# Nanobody rounds on the *Campylobacter corcagiensis* RNase P protein

The patch covered by this binder is a mixed one. Tyrosines, a phenylalanine, a valine and isoleucines from the target's helices and strands offer greasy, partly aromatic ground, while lysines and an arginine around them supply positive charge. The target is the protein component of ribonuclease P, an enzyme that matures transfer RNA. The binder is a nanobody, a single antibody domain that makes contact mainly through three loops, CDR1 to CDR3.

Every structure and outcome here was computed, not measured, and the predicted effects on binding may be mistaken.

Target sequence: MGGLVEFSPVKSQEFSIVYEKAKKWHCDPAVVYYLASSDNKFGVIASKKIGNAVKRNRAKRVVRAAFLELKDRLKPGIYVIITRANINDMEFSSVVKSLKWSFKRLEAEK

Starting nanobody: EVQLVESGGGLVQAGGSLRLSCVASGITISDDIMAWYRQPPGNERDWVATIYDSNKYYADSVKGRFTVSRDNAKNTLYLQMNSLEPEDTATYYCWDIDDDIWGQGTLVTVSS

Here is the predicted structure of the unmutated complex.
Amino acid sequence: MGGLVEFSPVKSQEFSIVYEKAKKWHCDPAVVYYLASSDNKFGVIASKKIGNAVKRNRAKRVVRAAFLELKDRLKPGIYVIITRANINDMEFSSVVKSLKWSFKRLEAEK
Amino acid sequence: EVQLVESGGGLVQAGGSLRLSCVASGITISDDIMAWYRQPPGNERDWVATIYDSNKYYADSVKGRFTVSRDNAKNTLYLQMNSLEPEDTATYYCWDIDDDIWGQGTLVTVSS
């Protein structure tokens, strides 16, 4: 494996475990779930409230890009991020800042 | 204004059934990620179920007994609770995750 941490997709059965056991934090662009684990998993959910499929896919891309900027500073675990409609009105740097703060609050930073 | 109002709680014998309703006003919940939580007396809120689109997720303690659903025409979220047990006694809350709005709760008491 290279020097960068890699995350695999969250599996269907893992969402229930995350909803039940993970710490969660609300921020302007998202609700962030973190569950400590030896496995590195990452998932993004965008509700239909975001908009049509094009807007939902863009919202997911923004969150994935922000996660990629932050992931090497994070503890191992399962991360689920639910996008909120506010993300449509936020600059990328503001999304990154909000997620970084959320990870700090969740004690997910190394 | 914007609110979620739970109803349908009450006293029921073990083995019985109840259907909880969560009626939304001031917002439309048909496209939202919605959840049910419960707070047993003297304890923290525990996750029960989450629904979005066709996806439904349940806590292990309620799988096979509880069903989350919604009626978009009535702007209402439901929790069908079957085979109730005394440990299901709690105040049940609905949560709109997209809008970060909680209801006031409805009390369910299951007697043995």

Numbering runs sequentially along each chain and does not follow an antibody scheme. In the starting model, the binder's Asp32 and Asp99 paired with the target's Lys49, and its Asp53 with Lys48. Its Ile97 lay against Val31 and Ile82, its Tyr57 against Phe15 and Tyr19, and its Trp95 against Lys24 and His26.

## Asp99Gln

The first round changed Asp99 in CDR3, which formed a salt bridge with the target's Lys49. The swap to Gln kept a polar side chain but removed its negative charge. It is expected to hurt badly, so the starting design stayed in place. No reliable placement emerged for the variant. The loss of charge opposite a lysine is the likely reason.

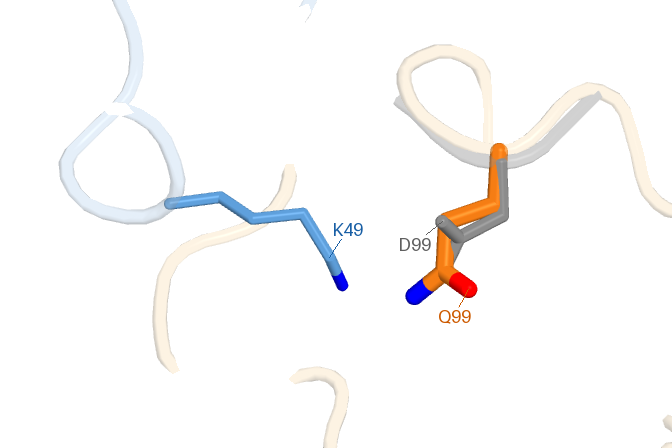
Asp99Gln near the target's Lys49 (blue), with the old side chain in gray and the new one in orange, the variant laid onto the earlier pose. Here and below, any dashes link polar atoms that lie close in one sampled model; some don't hold up in repeat predictions, and the text doesn't count them.

## Ile97Arg

Ile97, also in CDR3, sat against the target's Val31 and Ile82. This round put a long, positively charged Arg there. By the score the variant is far inferior, and the start remained the best design so far. Its contacts could not be modelled with confidence. Arg probably suits this spot poorly because it brings positive charge to a greasy patch with a lysine nearby.

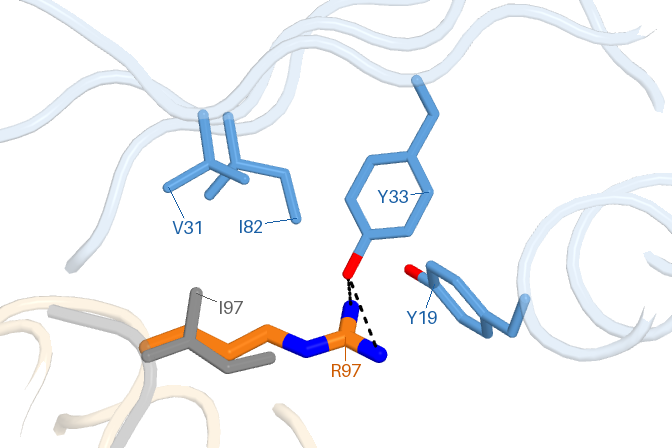
Ile97Arg beside the target's Tyr19, Val31, Tyr33 and Ile82.

## Asp53Ser

In CDR2, Asp53 reached the target's Lys48 through a salt bridge. Ser is smaller and uncharged. The score hardly moved, and the starting design was kept. Ser53 made only marginal contact with Lys48, while the backbone of Asp31 gained a hydrogen bond to Ser47. The Lys48 salt bridge therefore seems to have contributed little to the predicted binding.

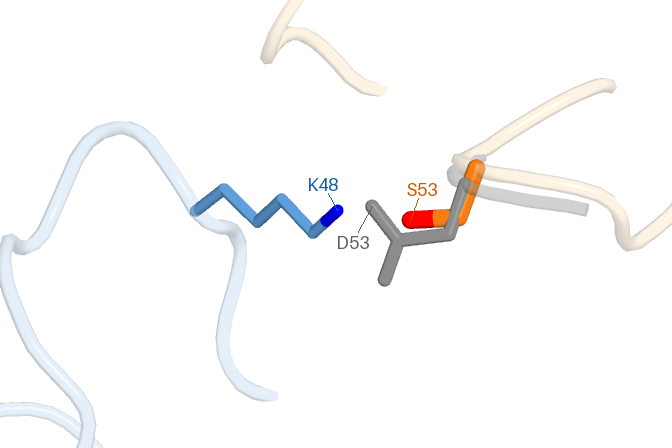
Asp53Ser and the target's Lys48.

## Asp32Glu

Asp32 in CDR1 packed on the target's Lys49 and shared a salt bridge with it. Glu carries the same charge on a side chain one carbon longer. The variant is superior by the score and became the best design so far. The salt bridge persisted, though Asp53 no longer packed on Lys48. These contacts do not explain the gain; the extra reach toward Lys49 may have helped.

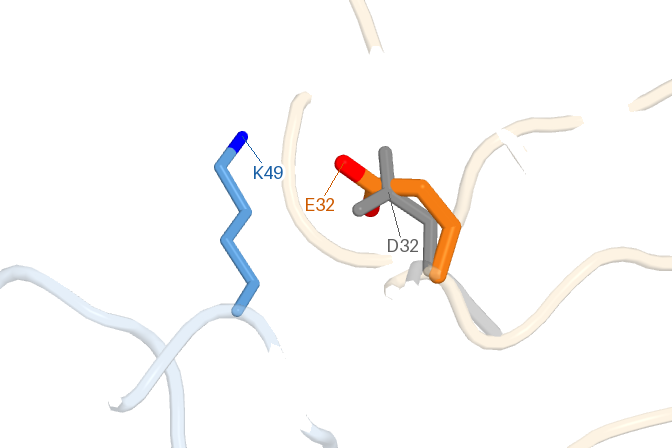
Asp32Glu facing the target's Lys49.

## Asp31Pro, Asp98Pro and Asp100Glu

This round made three swaps together. The backbone of Asp31 was hydrogen-bonded to the target's Lys48 and Lys49. Asp98 had a salt bridge with Lys49 and a backbone hydrogen bond to Arg84, and Asp100 packed on His26. The combination is expected to hurt severely, and it was dropped. None of the three new residues could be placed dependably. Proline has no backbone N–H to give to a hydrogen bond and stiffens a loop, which may have contributed, but the round cannot separate the three swaps.

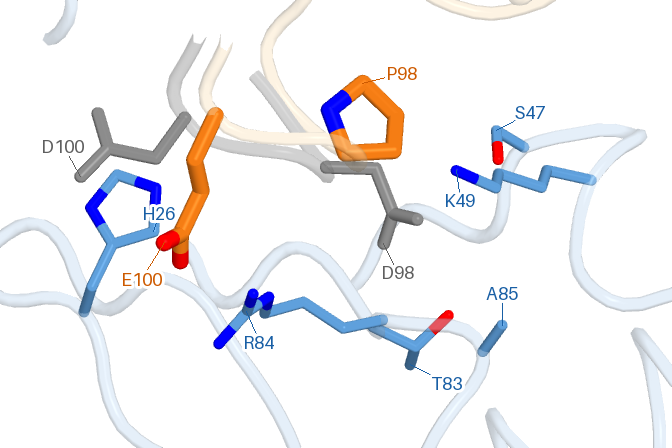
Asp98Pro and Asp100Glu near the target's His26, Lys49 and Arg84, the variant laid onto the earlier pose.

## Tyr52Arg, Ile97Glu and Asp98Leu

Three more positions changed at once. Tyr52 packed on the target's Ile45, Ile97 touched Val31 and bonded to His26 through its backbone, and Asp98 kept the contacts just described. Together the swaps are expected to help, and all three were carried forward.

Arg52 still packed on Ile45 and added a hydrogen bond to Tyr19. Glu97 reached Tyr33, both packing on it and hydrogen-bonding to it. Leu98 gave up the salt bridge but packed on Ser47 and Lys49, keeping its backbone bond to Arg84. Asp31, by contrast, lost its firm contacts with Lys48 and Lys49. The new contacts of Arg52 and Glu97 may account for the gain, though no single swap can be credited.

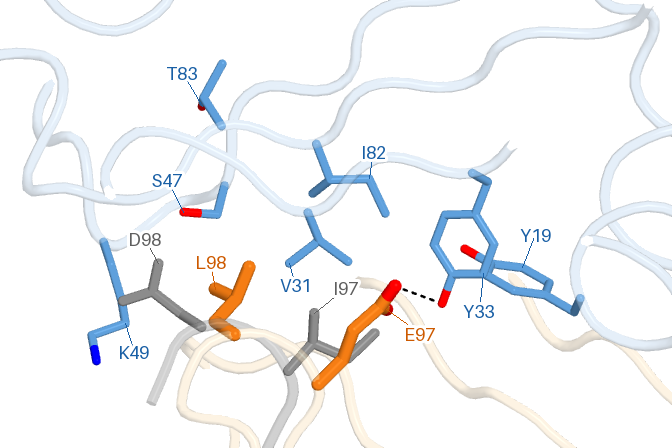
Asp98Leu and Ile97Glu among the target's Val31, Tyr33, Ser47 and Lys49.

## Glu32Asp, Arg52Leu and Leu98Thr

Here Glu32 returned to Asp, Arg52 became Leu, and Leu98 became Thr. The old residues held a salt bridge to the target's Lys49, a hydrogen bond to Tyr19, and packing on Ser47 and Lys49, respectively. By the score the trio is far inferior, so the best design so far was unchanged.

Asp32 kept its salt bridge and Leu52 its packing on Ile45, but the bond to Tyr19 was gone. Thr98 retained only the backbone bond to Arg84. Less side-chain contact overall is a plausible cause, with the shares of the three swaps unknown.

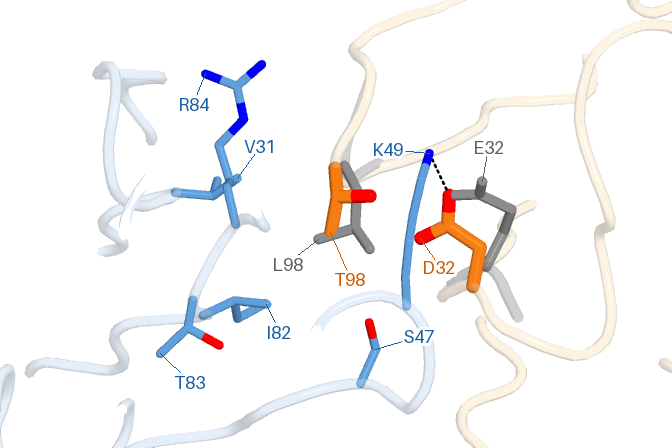
Leu98Thr and Glu32Asp near the target's Ser47, Lys49 and Arg84.

## Asp31Gln, Glu32Gln and Glu97Ala

This round removed three negative charges. Asp31 only grazed the target's Lys48 and Lys49, Glu32 had its salt bridge with Lys49, and Glu97 contacted Val31 and Tyr33. The set is expected to hurt greatly and was not kept. The model gave no trustworthy contacts for the new residues. Loss of the charge facing Lys49 may be part of the reason, as may the loss of side-chain bulk at position 97.

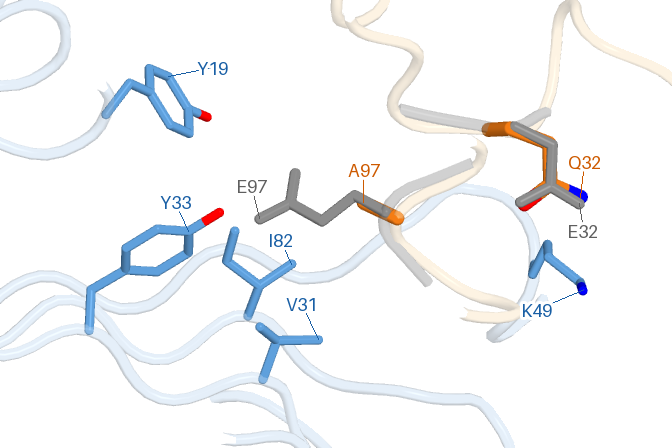
Glu97Ala and Glu32Gln near the target's Val31, Tyr33 and Lys49, the variant laid onto the earlier pose.

## Asp31Tyr

Asp31 was tested alone, starting from its slight contact with the target's Lys48 and Lys49. Tyr is larger, aromatic and uncharged. The score was essentially level, and Asp31 stayed. Tyr31 made equally light contact, now also with Ser47, while Asp53 lost its salt bridge with Lys48 and Leu98 its packing on Ser47. A side chain that touches so little probably has little influence.

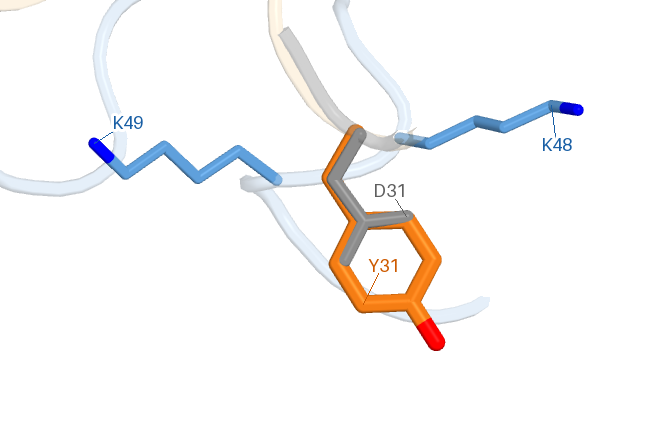
Asp31Tyr beside the target's Lys48 and Lys49.

## Ser30Trp, Tyr57Trp and Asp100Tyr

Three aromatic residues came in together. Ser30 scarcely met the target's Lys48, Tyr57 packed on Phe15 and Tyr19, and Asp100 packed on His26. By the score this variant is inferior by a wide margin, and the best design so far held.

Trp57 actually gained contacts, packing on Ser16 as well and hydrogen-bonding to the backbone of Ser12. Elsewhere, Trp95 lost its packing on His26, and Leu98 lost its packing on Ser47 and Lys49. The added bulk may have disturbed CDR3, but the responsible swap cannot be identified.

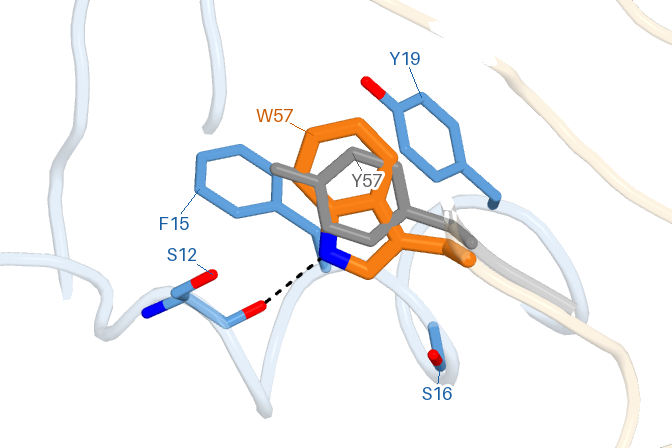
Tyr57Trp among the target's Ser12, Phe15, Ser16 and Tyr19.

## Glu32Asn, Ile33Arg and Tyr57Phe

Glu32 had its salt bridge with the target's Lys49, Ile33 packed on Ile82, and Tyr57 packed on Phe15 and Tyr19. All three were replaced in this round. The result is expected to hurt heavily, and nothing was carried forward.

The binder settled in a different place on the target. There Asn32 had no lasting contact, Arg33 bonded to Ser94 but sat near the like-charged Lys97, and Phe57 packed on Asn86 and Met90. Removing the charge partner of Lys49 could have loosened the original placement, but the shift blurs any verdict on the individual swaps.

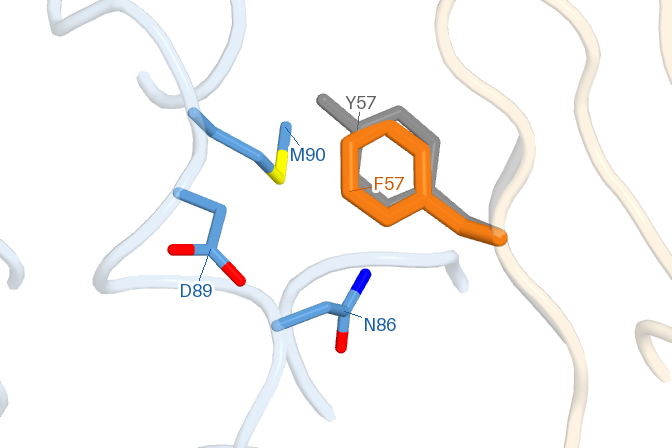
Tyr57Phe near the target's Asn86, Asp89 and Met90, with the old binder laid onto the new pose.

## Leu98Lys

Leu98 packed on the target's Ser47 and Lys49 and held Arg84 through its backbone. Lys is longer and positively charged. The swap is far inferior by the score, and Leu98 remained. No dependable placement was found for it. Repulsion from Lys49 and Arg84 is the likely problem.

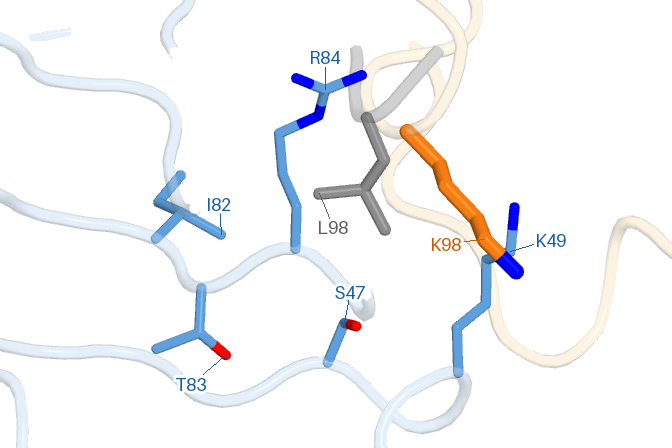
Leu98Lys near the target's Ser47, Lys49 and Arg84, the variant laid onto the earlier pose.

## Asp31Asn

Asp31 still made only faint contact with the target's Lys48 and Lys49. Asn has nearly the same size but no charge. The prediction was practically unchanged, so Asp31 was retained. Asn31 packed on Lys48, yet that brought no visible benefit. As with Tyr, the identity of this side chain seemed to matter little.

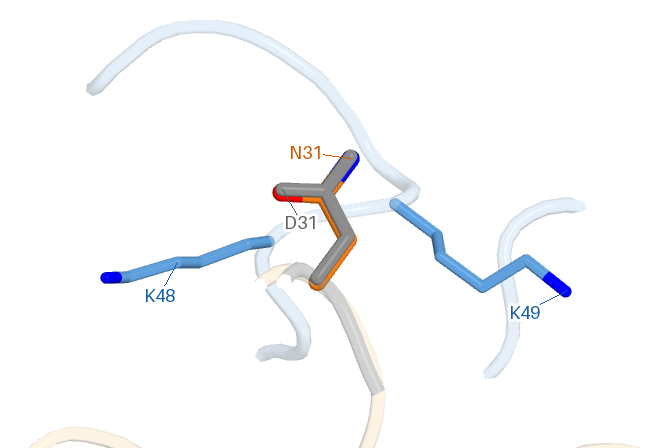
Asp31Asn beside the target's Lys48 and Lys49.

## Asp100Gln

Asp100, near the end of CDR3, packed on the target's His26. Gln is longer and uncharged. The swap is expected to hurt, and Asp100 was kept. Gln100 even added a hydrogen bond to His26, but Trp95 lost its packing on Lys24 and His26, and Arg52 lost its bond to Tyr19. The longer side chain may have crowded out Trp95.

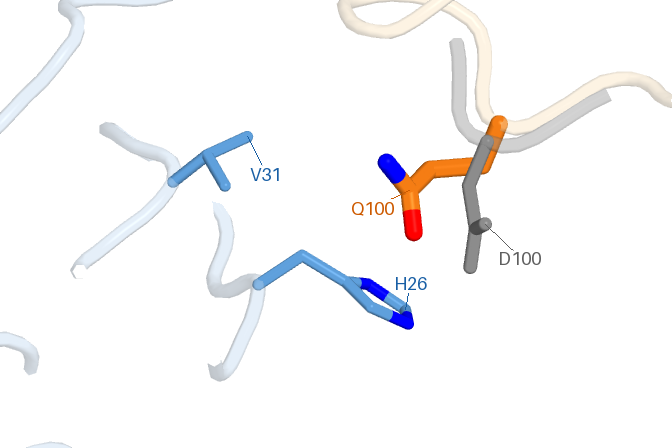
Asp100Gln near the target's His26 and Val31.

## Leu98Tyr

Once more Leu98 was the residue changed, with its packing on the target's Ser47 and Lys49 and its backbone bond to Arg84. Tyr is bulkier and aromatic. By the score it is much inferior, and Leu98 stayed. Tyr98 packed on Ser47, Lys49 and Arg84 and bonded to the backbone of Ala85, but the backbone bond to Arg84 disappeared. Its size probably forced that change.

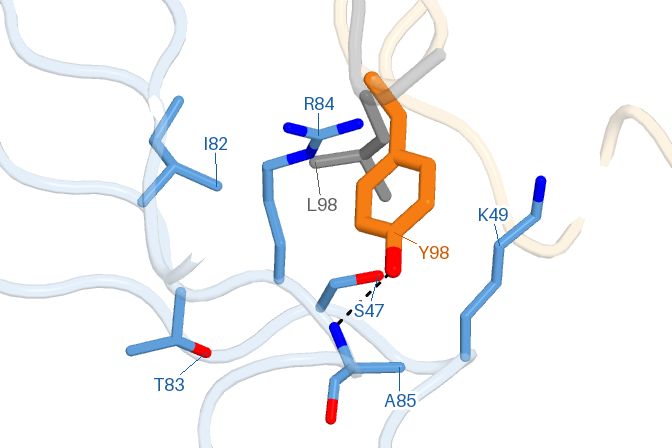
Leu98Tyr among the target's Ser47, Lys49, Arg84 and Ala85.

## Asp100Asn

This swap at Asp100, the residue packed on the target's His26, removed the charge while keeping the size. The score showed no real difference, and Asp100 was left in place. Asn100 still packed on His26, although Arg52 lost its bond to Tyr19. Similar size probably explains the tolerance, and the charge itself appears unimportant.

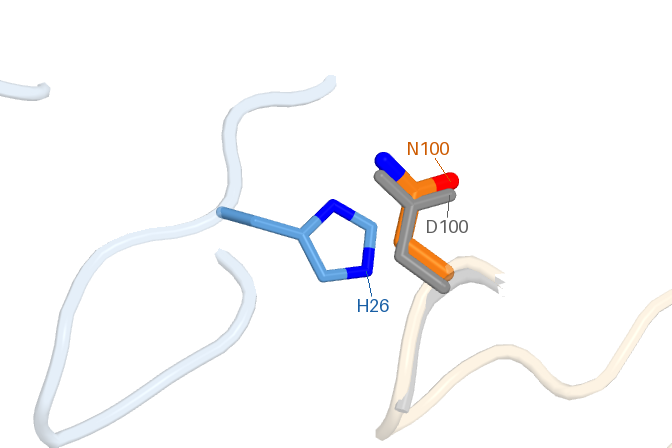
Asp100Asn facing the target's His26.

## Asp31Ala, Leu98Tyr and Asp100Leu

Asp31 barely met the target's Lys48 and Lys49, Leu98 packed on Ser47 and Lys49, and Asp100 packed on His26. Changed together, they are expected to hurt strongly, and the best design so far was untouched. The new contacts could not be resolved. Leu98Tyr had already fared far worse alone, so it may explain much of this; the other two swaps remain unjudged.

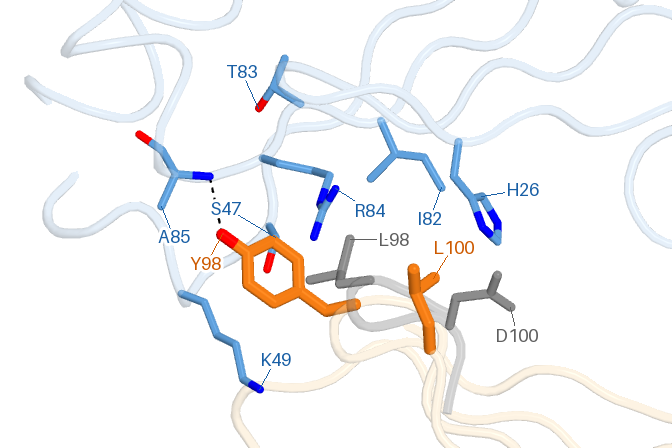
Leu98Tyr and Asp100Leu near the target's His26, Lys49 and Arg84.

## Glu97Met

Glu97 packed on the target's Val31 and Tyr33, hydrogen-bonded to Tyr33, and held His26 through its backbone. Met is uncharged, flexible and greasy. The variant is superior by the score and became the best design so far.

Met97 packed on Tyr19, Val31, Tyr33 and Ile82 and kept the backbone bond to His26. Ile33 lost its packing on Ile82, and Arg52 its bond to Tyr19. A greasy side chain probably suits these neighbors better than a charged one.

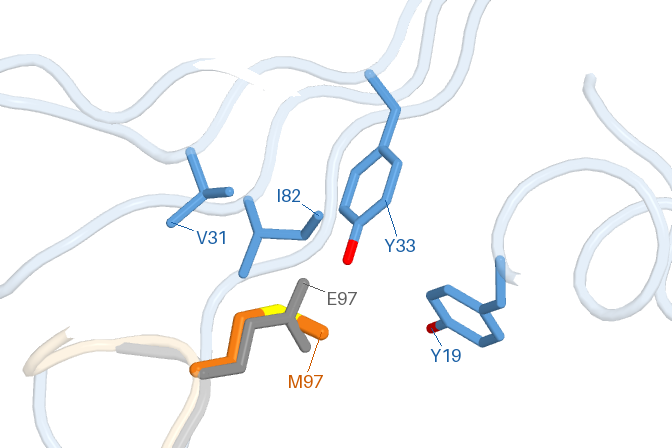
Glu97Met among the target's Tyr19, Val31, Tyr33 and Ile82.

## Thr50Leu, Arg52Asn and Asp99Tyr

Thr50 packed on the target's Tyr19, Arg52 on Ile45, and Asp99 held its salt bridge with Lys49. The three swaps together are far inferior by the score and were discarded. No firm contacts could be assigned to them. Loss of the charge at position 99 is a likely contributor, since Asp99Gln alone had also fared far worse.

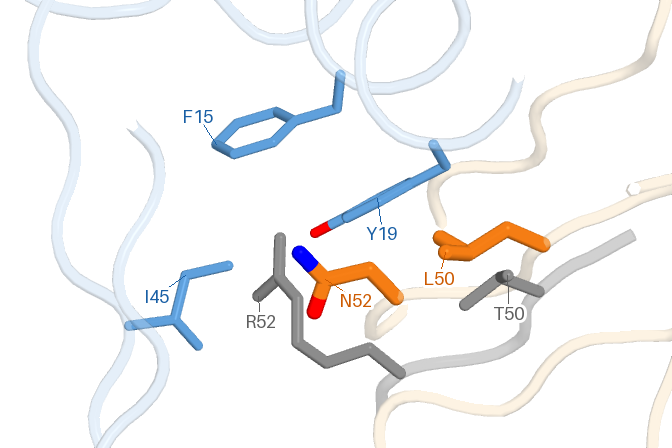
Arg52Asn and Thr50Leu near the target's Phe15, Tyr19 and Ile45.

## The final design

The overall best was the Glu97Met variant. Relative to the start it carries Asp32Glu, Tyr52Arg, Ile97Met and Asp98Leu, and it is far superior by the score.

Final nanobody: EVQLVESGGGLVQAGGSLRLSCVASGITISDEIMAWYRQPPGNERDWVATIRDSNKYYADSVKGRFTVSRDNAKNTLYLQMNSLEPEDTATYYCWDMLDDIWGQGTLVTVSS

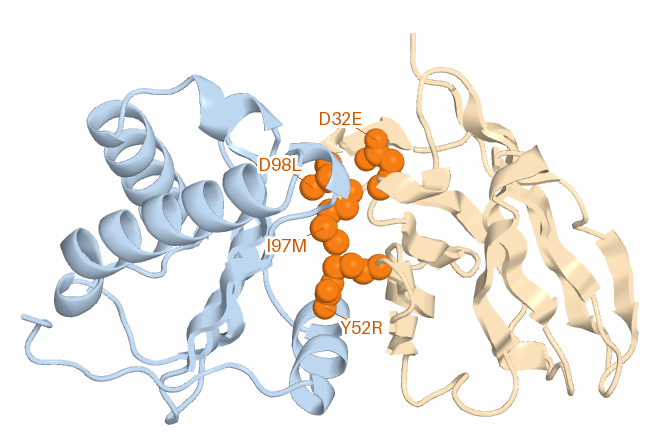
The whole final complex, with the target in pale blue, the binder in pale orange, and the side chains that differ from the start as orange spheres.

## What this target wants from a binder

The predictions favor negative charge facing the target's Lys49. Asp99 is the clearest case, and Glu at 32 did better than Asp when tested alone. Uncharged residues at 32 appeared only in losing combinations, so their own cost is uncertain.

Position 97 favors a flexible, greasy side chain against Tyr19, Val31, Tyr33 and Ile82; Arg should be avoided there. At 98, Leu is favored over Lys and Tyr, while Thr was tried only in company. Position 100 has room for Asp or Asn beside His26, but the longer Gln did worse.

Position 31 is permissive, as Tyr and Asn changed little, and the Asp53 salt bridge to Lys48 looks expendable. Arg52 arrived with a successful group, so its own value is unproven. Tyr57 and Thr50 make sensible contacts with the target's aromatic residues and are best left alone, although their replacements were never tested singly. Trp47 and Trp95 also contribute contacts in the final model, but neither was varied.